# A nanobody against a Pseudomonas monooxygenase

The starting design was a nanobody that sat against a helix and a neighbouring strand of its target, an antibiotic biosynthesis monooxygenase from Pseudomonas.

Target sequence: MMTETSDSSGSTVVTEAVSIIEVQLQNEASLSCASRLSSLATTLRASPGCITYQALRSQTKRALWILAGFWESRQAMERHFGHPALSELISLLGPDSVNKVSASAFTPSGR

Starting nanobody: QVQLVESGGALVQPGGSLRLSCAASGFTFSRSWMRWYRQAPGKEREWVAYINSDGSSTSYEDSVKGRFTISRDDARNTVYLQMNSLKPEDTAVYYCAKWGELSSGSWDLSWGQGTQVTVSS

Co-folded model of the target and the binder:
């Protein structure tokens, strides 16, 4: 009969998943767009399982923004793709304001 | 690949009604947020309405509230826009769009080719 031995070691919260949402705008972002994306990042940062979340403007590609999230679990990361605040912002951007919005998931290498 | 095919656009008199349909494939329709946009001649595309994945929440642009209704039929992978009390200002190409999960697990915003609605006496 196999018996499982208790593991008394502590757990450390580590990044298990990373989300990248690319927002490629048609034109250079206005101050209003930058503010909306930063506010969205603040809202999403409060999501269960979120370690950190940032809105980042590309310094090399015109009108490209990244929403980068670091997550304790893949499930928490995947759940946020349908978050109402994210979906509403995407709806308001419209096809004439945006060339592309897409999201990808990553696992940290060697971690 | 994602396909969104709009239909139902027509020429109609002011005060008339139309129902637009959007047939969808190539993504997980039941977990997707669906949207309608429109583009009038010489104008930028504007958001019209959206509906969440289970149909429990809808939202509308102010100029169409009370006149337009978005709905979805998950059995047919189709989203609808019922347009009542149509006005000349509603003349536009209407586009269906989605924010939703692909089979790969990634998410994207995609939209169709549109259907023309013309409101004219």
């Amino acid at each position: 009969m196999m018996t499982e031995t208790s593991d008394s070691s502590g757990s450390t919260v580590v990044t298990e998943a990373v989300s990248i949402i690319e927002v490629q705008l048609q034109n250079e972002a206005s101050l209003s767009c930058a503010s909306r994306l930063s506010s969205l990042a603040t809202t999403l940062r409060a999501s269960p399982g979120c370690i950190t979340y940032q809105a980042l403007r590309s310094q090399t590609k015109r009108a490209l923004w990244i929403l980068a999230g670091f997550w304790e679990s893949r499930q928490a990361m995947e759940r946020h793709f349908g978050h109402p605040a994210l979906s509403e912002l995407i709806s308001l951007l419209g096809p004439d304001s945006v060339n592309k919005v897409s999201a990808s998931a990553f696992t940290p290498s060697g971690r | 690949q994602v396909q969104l095919v709009e239909s139902g656009g027509a020429l109609v008199q002011p005060g008339g009604s139309l129902r637009l349909s959007c047939a969808a494939s190539g993504f997980t329709f039941s977990r997707s947020w669906m949207r309608w946009y429109r583009q009038a001649p010489g104008k930028e595309r504007e958001w019209v309405a959206y509906i969440n994945s289970d149909g429990s929440s809808t939202s509308y642009e102010d100029s169409v509230k009370g006149r337009f209704t978005i709905s979805r039929d998950d059995a047919r992978n189709t989203v609808y826009l019922q347009m009542n009390s149509l006005k000349p200002e509603d003349t536009a190409v209407y586009y269906c769009a989605k924010w939703g999960e692909l089979s790969s697990g990634s998410w994207d915003l995609s939209w169709g080719q549109g259907t023309q609605v013309t409101v004219s006496s």

All structures and changes in binding described here were computed, and none was checked by experiment. Residues are numbered sequentially along each chain, without an antibody numbering scheme.

The binder's Trp33 and Arg35 in CDR1, Tyr50 in CDR2, and framework residues Tyr37 and Trp47 met the target helix between Pro84 and Leu92. Other framework residues reached the target loop at Pro95 and Asp96. In CDR3, Trp107 and Leu109 paired their backbones with the target strand, while Trp99 bridged strand and helix. Each round made one or more swaps in the incumbent, the best binder up to that point.

## The helix face and the base of CDR3

Round 1 combined R35W, Y50F and W107F, and predicted affinity fell sharply. Binder Arg35 had hydrogen-bonded to target Ser91 and the backbone of Ser87, while binder Tyr50 and Trp107 had rested on target Ser91 and Phe81, respectively. Tryptophan cannot reproduce arginine's spread of hydrogen-bond donors, which may have mattered. However, the variant had no reliable pose, and no single swap could be blamed.

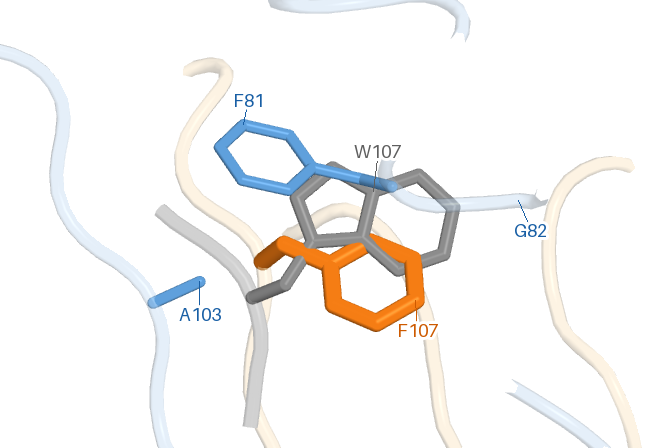
W107F is overlaid on the earlier pose near target Phe81, Gly82 and Ala103, with the old side chain gray, the new one orange and target residues blue. These views use one predicted model apiece and draw its polar contacts as dashes; a bond that most other predictions lack is treated as absent in the text.

In round 2, W99Q alone was predicted to impair binding severely. The tryptophan had hydrogen-bonded to the backbone of target Phe81 and lain against Ile90, Val101, Ser102 and Ala103. The variant could not be placed with confidence, but a polar amide was probably a poor partner for this largely greasy patch.

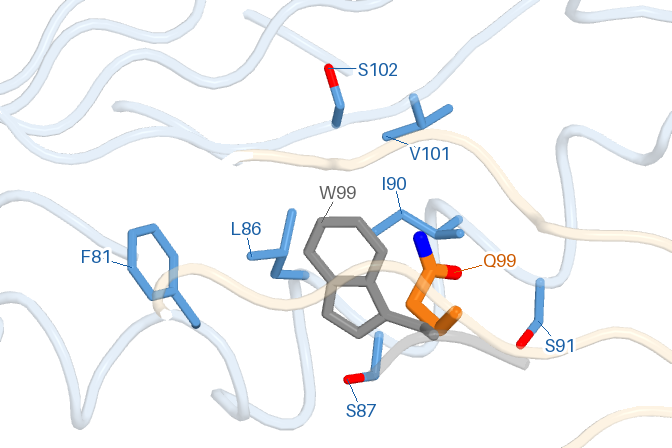
W99Q is laid onto the earlier pose among target Phe81, Ile90 and Val101.

Round 3 brought W33D, W107Y and D108T, and a steep fall in predicted affinity. In the incumbent, Trp33 had covered target Pro84 and Ser87, and the two CDR3 residues had met target Phe81, Ser102 and Ala103. Losing aromatic surface and relocating a negative charge could both have been costly, though no dependable structure emerged to tell them apart.

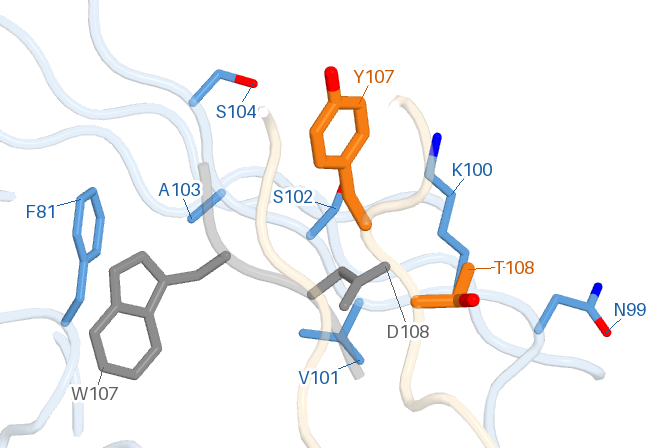
W107Y and D108T are superimposed on the earlier pose beside target Phe81, Ser102 and Ala103.

With Y50H in round 4, predicted affinity fell. The binder's tyrosine had leaned on target Ser91. Histidine's smaller, more polar ring may have covered the helix less well, although its own contacts remained uncertain.

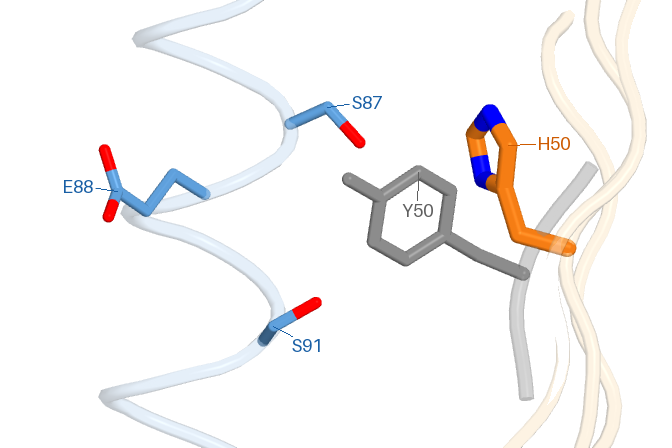
Y50H is shown with target Ser87, Glu88 and Ser91.

Round 5 tried R35K, Y50D and L109E, which together were predicted to impair binding greatly. Binder Arg35 and Tyr50 had both touched target Ser91, and binder Leu109 had nestled against target Ile90 and Val101. No trustworthy pose resulted. Burying a carboxylate between hydrocarbon side chains is expensive, so the glutamate was one plausible cause.

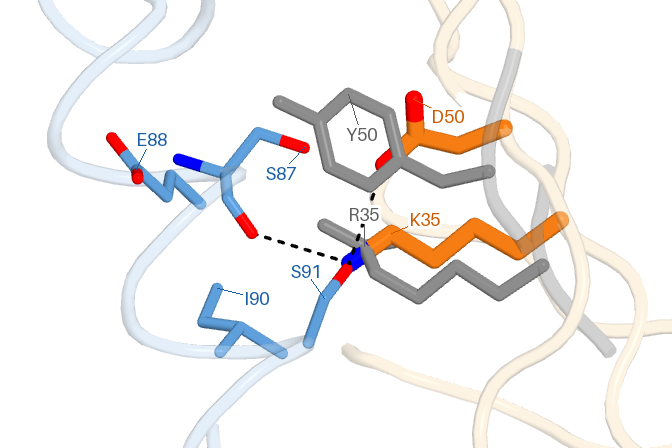
R35K and Y50D appear beside target Ser87, Glu88, Ile90 and Ser91.

R35Y, Y50W and D108E followed in round 6, and predicted affinity dropped far below the incumbent's. The original residues had contacted the target at Ser87, Ile90 and Ser91 on the helix and at Ser102 on the strand. Two bulky new rings might have crowded the helix, but the variant's placement was too uncertain to show this.

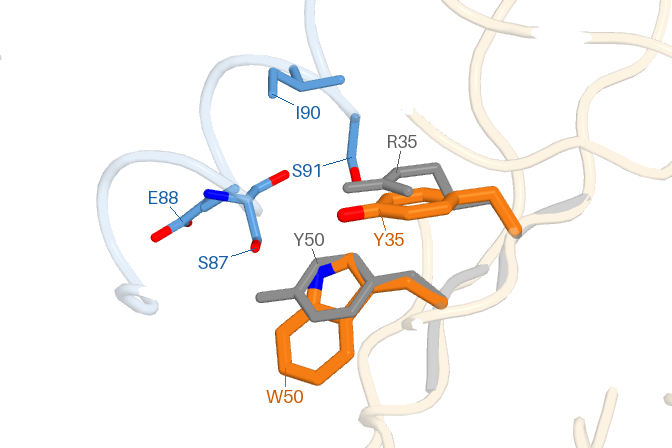
R35Y and Y50W are overlaid on the earlier pose near target Ser87, Ile90 and Ser91.

## Aromatic side chains across helix and strand

Round 7 made the single swap W99Y, and predicted affinity fell heavily. No convincing pose replaced the one in which tryptophan had spanned target Phe81, Ile90 and the strand. An aromatic ring was evidently not sufficient here. Tyrosine may have pushed its hydroxyl into nonpolar surroundings, much as glutamine would have done with its amide.

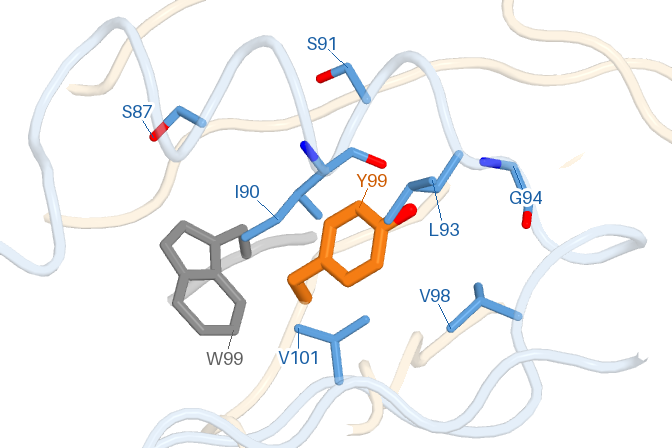
W99Y is laid onto the earlier pose with target Ile90, Leu93, Val98 and Val101.

In round 8, W33Y, Y50F and L109F were predicted to impair binding. The replaced residues had touched the target helix from Pro84 to Ser91, as well as Val101, and the new contacts could not be established. These swaps broadly preserved chemical character, which perhaps explained why the loss was milder than for the earlier combinations.

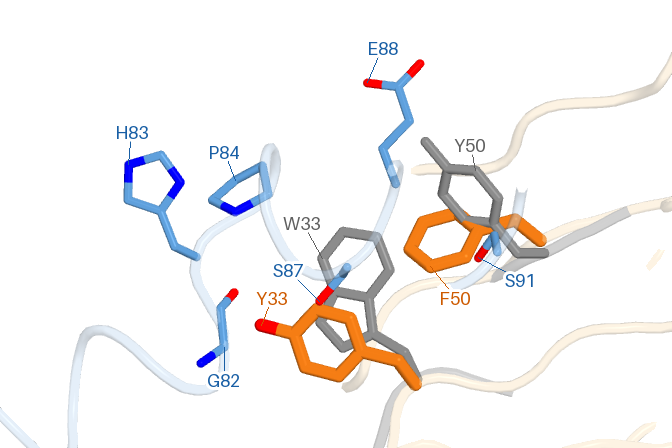
W33Y and Y50F are superimposed on the earlier pose near target Pro84, Ser87 and Ser91.

Round 9 joined Y50H, W99Y and W107V, with a large fall in predicted affinity. The first two swaps had each been unfavourable alone, and the third removed a ring that had lain on target Phe81. The variant lacked a reliable pose, and valine's own effect could not be separated. The starting design remained the incumbent.

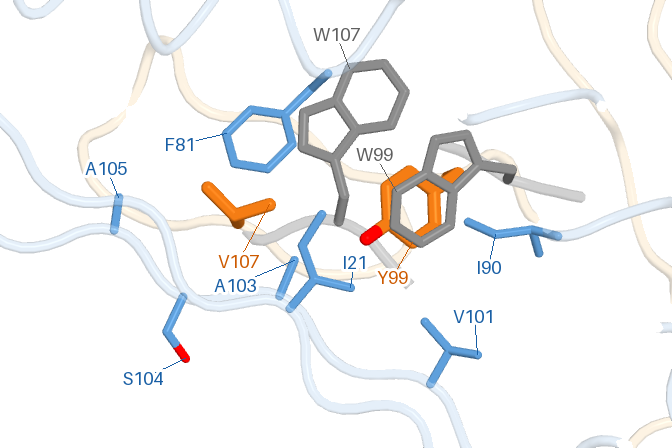
W99Y and W107V are shown among target Phe81, Ile90, Val101 and Ala103.

## CDR1 beside the helix

Round 10 introduced W33T, and predicted affinity rose. Whereas tryptophan had covered target Pro84 and Ser87, threonine only grazed Ser87. Binder Tyr50 moved from target Ser91 to Ser87, binder Trp99 gained target Leu86, and binder Trp47 let go of target Leu92. Since threonine itself did little at the interface, the benefit probably came from letting other side chains settle differently. W33T was carried forward.

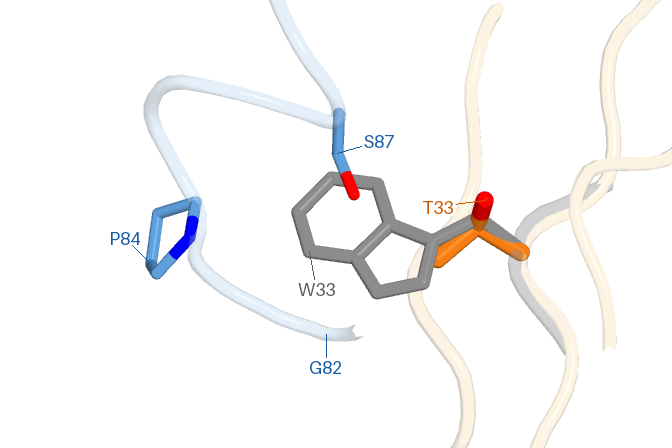
W33T appears next to target Gly82, Pro84 and Ser87.

## CDR3 along the strand

In round 11, D108T was predicted to impair binding severely relative to the new incumbent. The aspartate had rested against target Ser102, and the variant could not be positioned reliably. That modest contact did not explain so large an effect. The aspartate's charge, or a role in shaping CDR3, may have mattered.

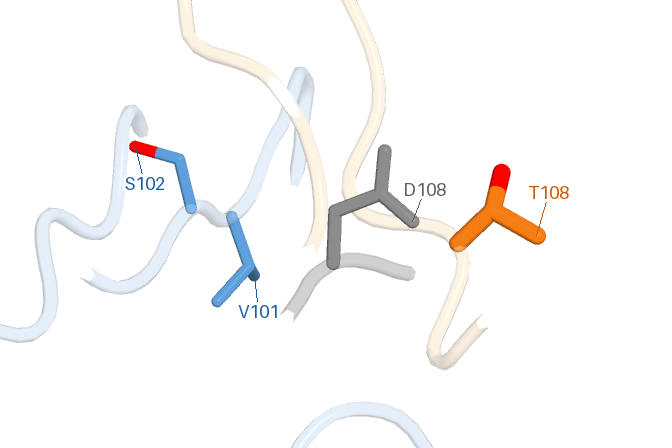
D108T is shown beside target Val101 and Ser102.

Round 12 combined S106Y, D108Y and L109V, and predicted affinity fell steeply. Binder Ser106 had only brushed target Ala103, but binder Asp108 and Leu109 had lain along the strand, with the leucine's backbone hydrogen-bonded to target Val101. No clear pose was obtained. The added rings might have disturbed this pairing, or valine might have been too short to reach target Ile90.

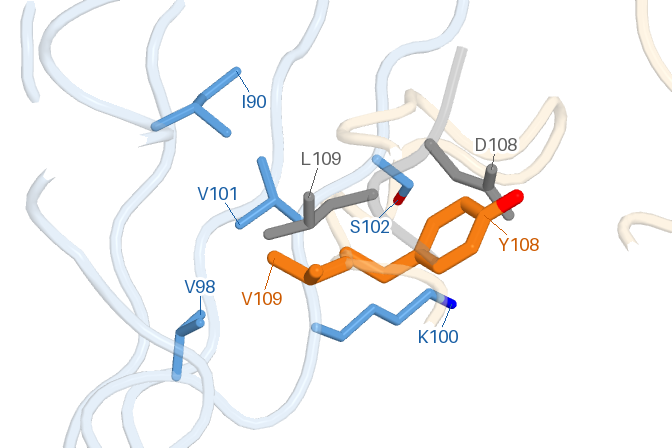
D108Y and L109V are overlaid on the earlier pose near target Ile90, Val101 and Ser102.

T33N, W99E and D108E, in round 13, lowered predicted affinity greatly. Binder Thr33 had little contact to lose, whereas binder Trp99 had lain against target Leu86, Ile90 and Val101, and binder Asp108 against target Ser102. A charge in the hydrophobic patch was a likely liability, though the swaps were not separated and the new arrangement was uncertain.

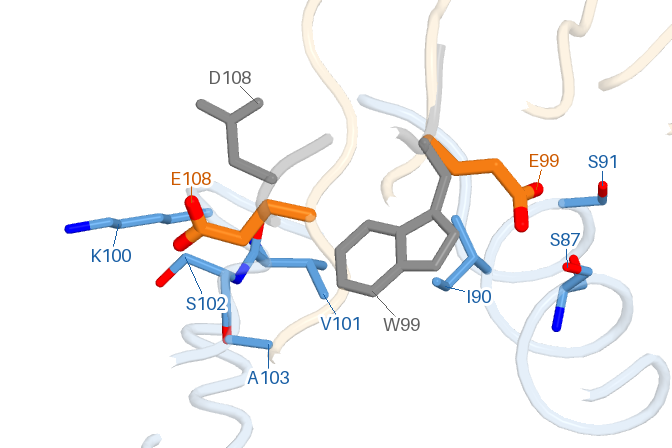
W99E and D108E are laid onto the earlier pose with target Ile90, Lys100, Val101 and Ser102.

Round 14 tried T33Y, S104P and S106Q, which were predicted to improve binding. The binder's new Tyr33 reached target Gly82. Its Pro104 made no lasting contact and its Gln106 only skimmed target Ala103, like the serines before them. Elsewhere, binder Gly105 gained a backbone hydrogen bond with target Ala105 and binder Trp111 met target Val98, while binder Trp99 lost target Leu86.

Proline restricts the backbone and may have helped CDR3 extend its pairing with the strand, but the credit belonged to the set. Tyrosine at binder position 33 had also been part of the unfavourable combination in round 8, so its own value stayed open. All three swaps entered the incumbent.

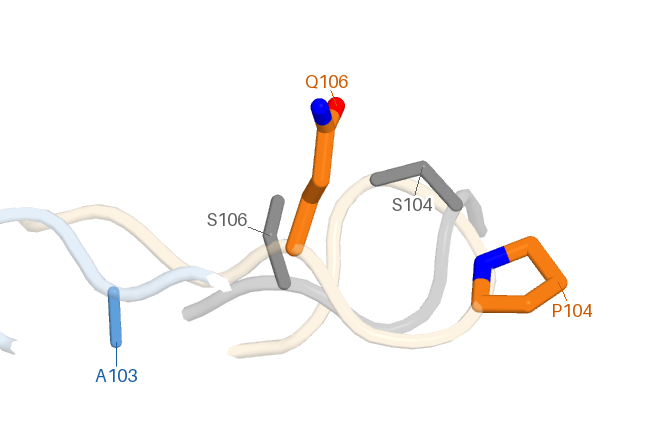
S106Q and S104P are shown with target Ala103.

With D108R in round 15, predicted affinity fell sharply. The swap put a long, positive side chain where a short, negative one had touched target Ser102, and it yielded no dependable pose. Because neutral threonine had also been costly, the simplest inference was that aspartate supplied something neither replacement could.

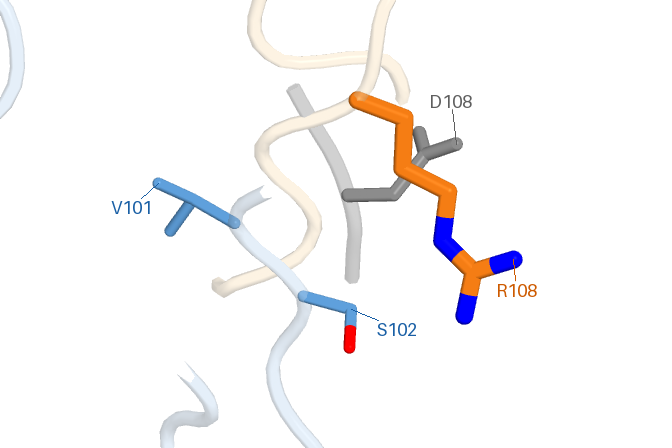
D108R appears alongside target Val101 and Ser102.

## Between helix and strand

Round 16 made the swap W99L, and predicted affinity rose. Leucine lay against target Phe81, giving up tryptophan's hydrogen bond and its contacts with target Ile90 and the strand. The pose shifted, and binder Tyr33 moved from target Gly82 to Phe81. Binder Arg35 exchanged its hydrogen bonds to target Ser91 and the Ser87 backbone for bonds to the Ser87 side chain and the Phe81 backbone.

Unlike glutamine, tyrosine or glutamate, leucine has a wholly nonpolar side chain, so it plausibly suited the patch while leaving room for the binder to resettle. It was, however, tested in a different background from those swaps. W99L was kept.

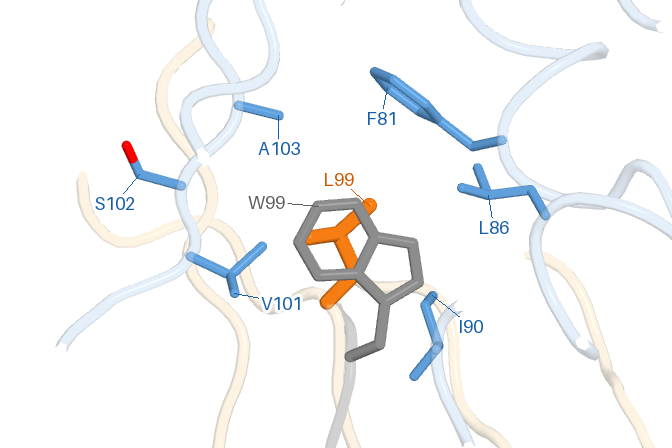
W99L is shown among target Phe81, Leu86, Ile90 and Val101.

## The whole interface

The best design overall came from round 16 and carried W33Y, W99L, S104P and S106Q relative to the start. Its predicted binding was far better than the starting design's, and its interface was modelled with confidence.

Final nanobody: QVQLVESGGALVQPGGSLRLSCAASGFTFSRSYMRWYRQAPGKEREWVAYINSDGSSTSYEDSVKGRFTISRDDARNTVYLQMNSLKPEDTAVYYCAKLGELSPGQWDLSWGQGTQVTVSS

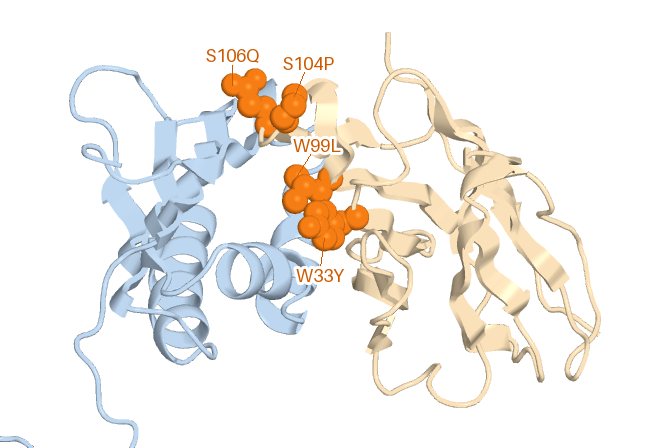
The final complex is shown with the target pale blue, the binder pale orange and the side chains that differ from the start as orange spheres.

The predictions favoured a binder that paired with the target strand through its backbone, with binder Gly105, Trp107 and Leu109 hydrogen-bonded to target Ala105, Ala103 and Val101. They also favoured aromatic or aliphatic cover for the nearby hydrophobic surface. Binder Tyr33, Leu99 and Trp107 gathered on target Phe81, and binder Leu109 and Trp111 on target Ile90. Along the helix, binder Arg35 and Tyr37 supplied hydrogen bonds, with the rings of Trp47 and Tyr50 alongside.

The clearest predicted preferences in the binder came from single swaps: nonpolar leucine at position 99, aspartate at 108, and tyrosine over histidine at 50. Position 33 did not need tryptophan, and Pro104 and Gln106 were favoured as part of a set with Tyr33. Keeping Arg35, Trp107 and Leu109 looked prudent, although they were only ever changed in combinations. The predictions argued against glutamine or tyrosine at 99, against replacing Asp108 and, more tentatively, against pointing charged side chains at the target's hydrophobic patch.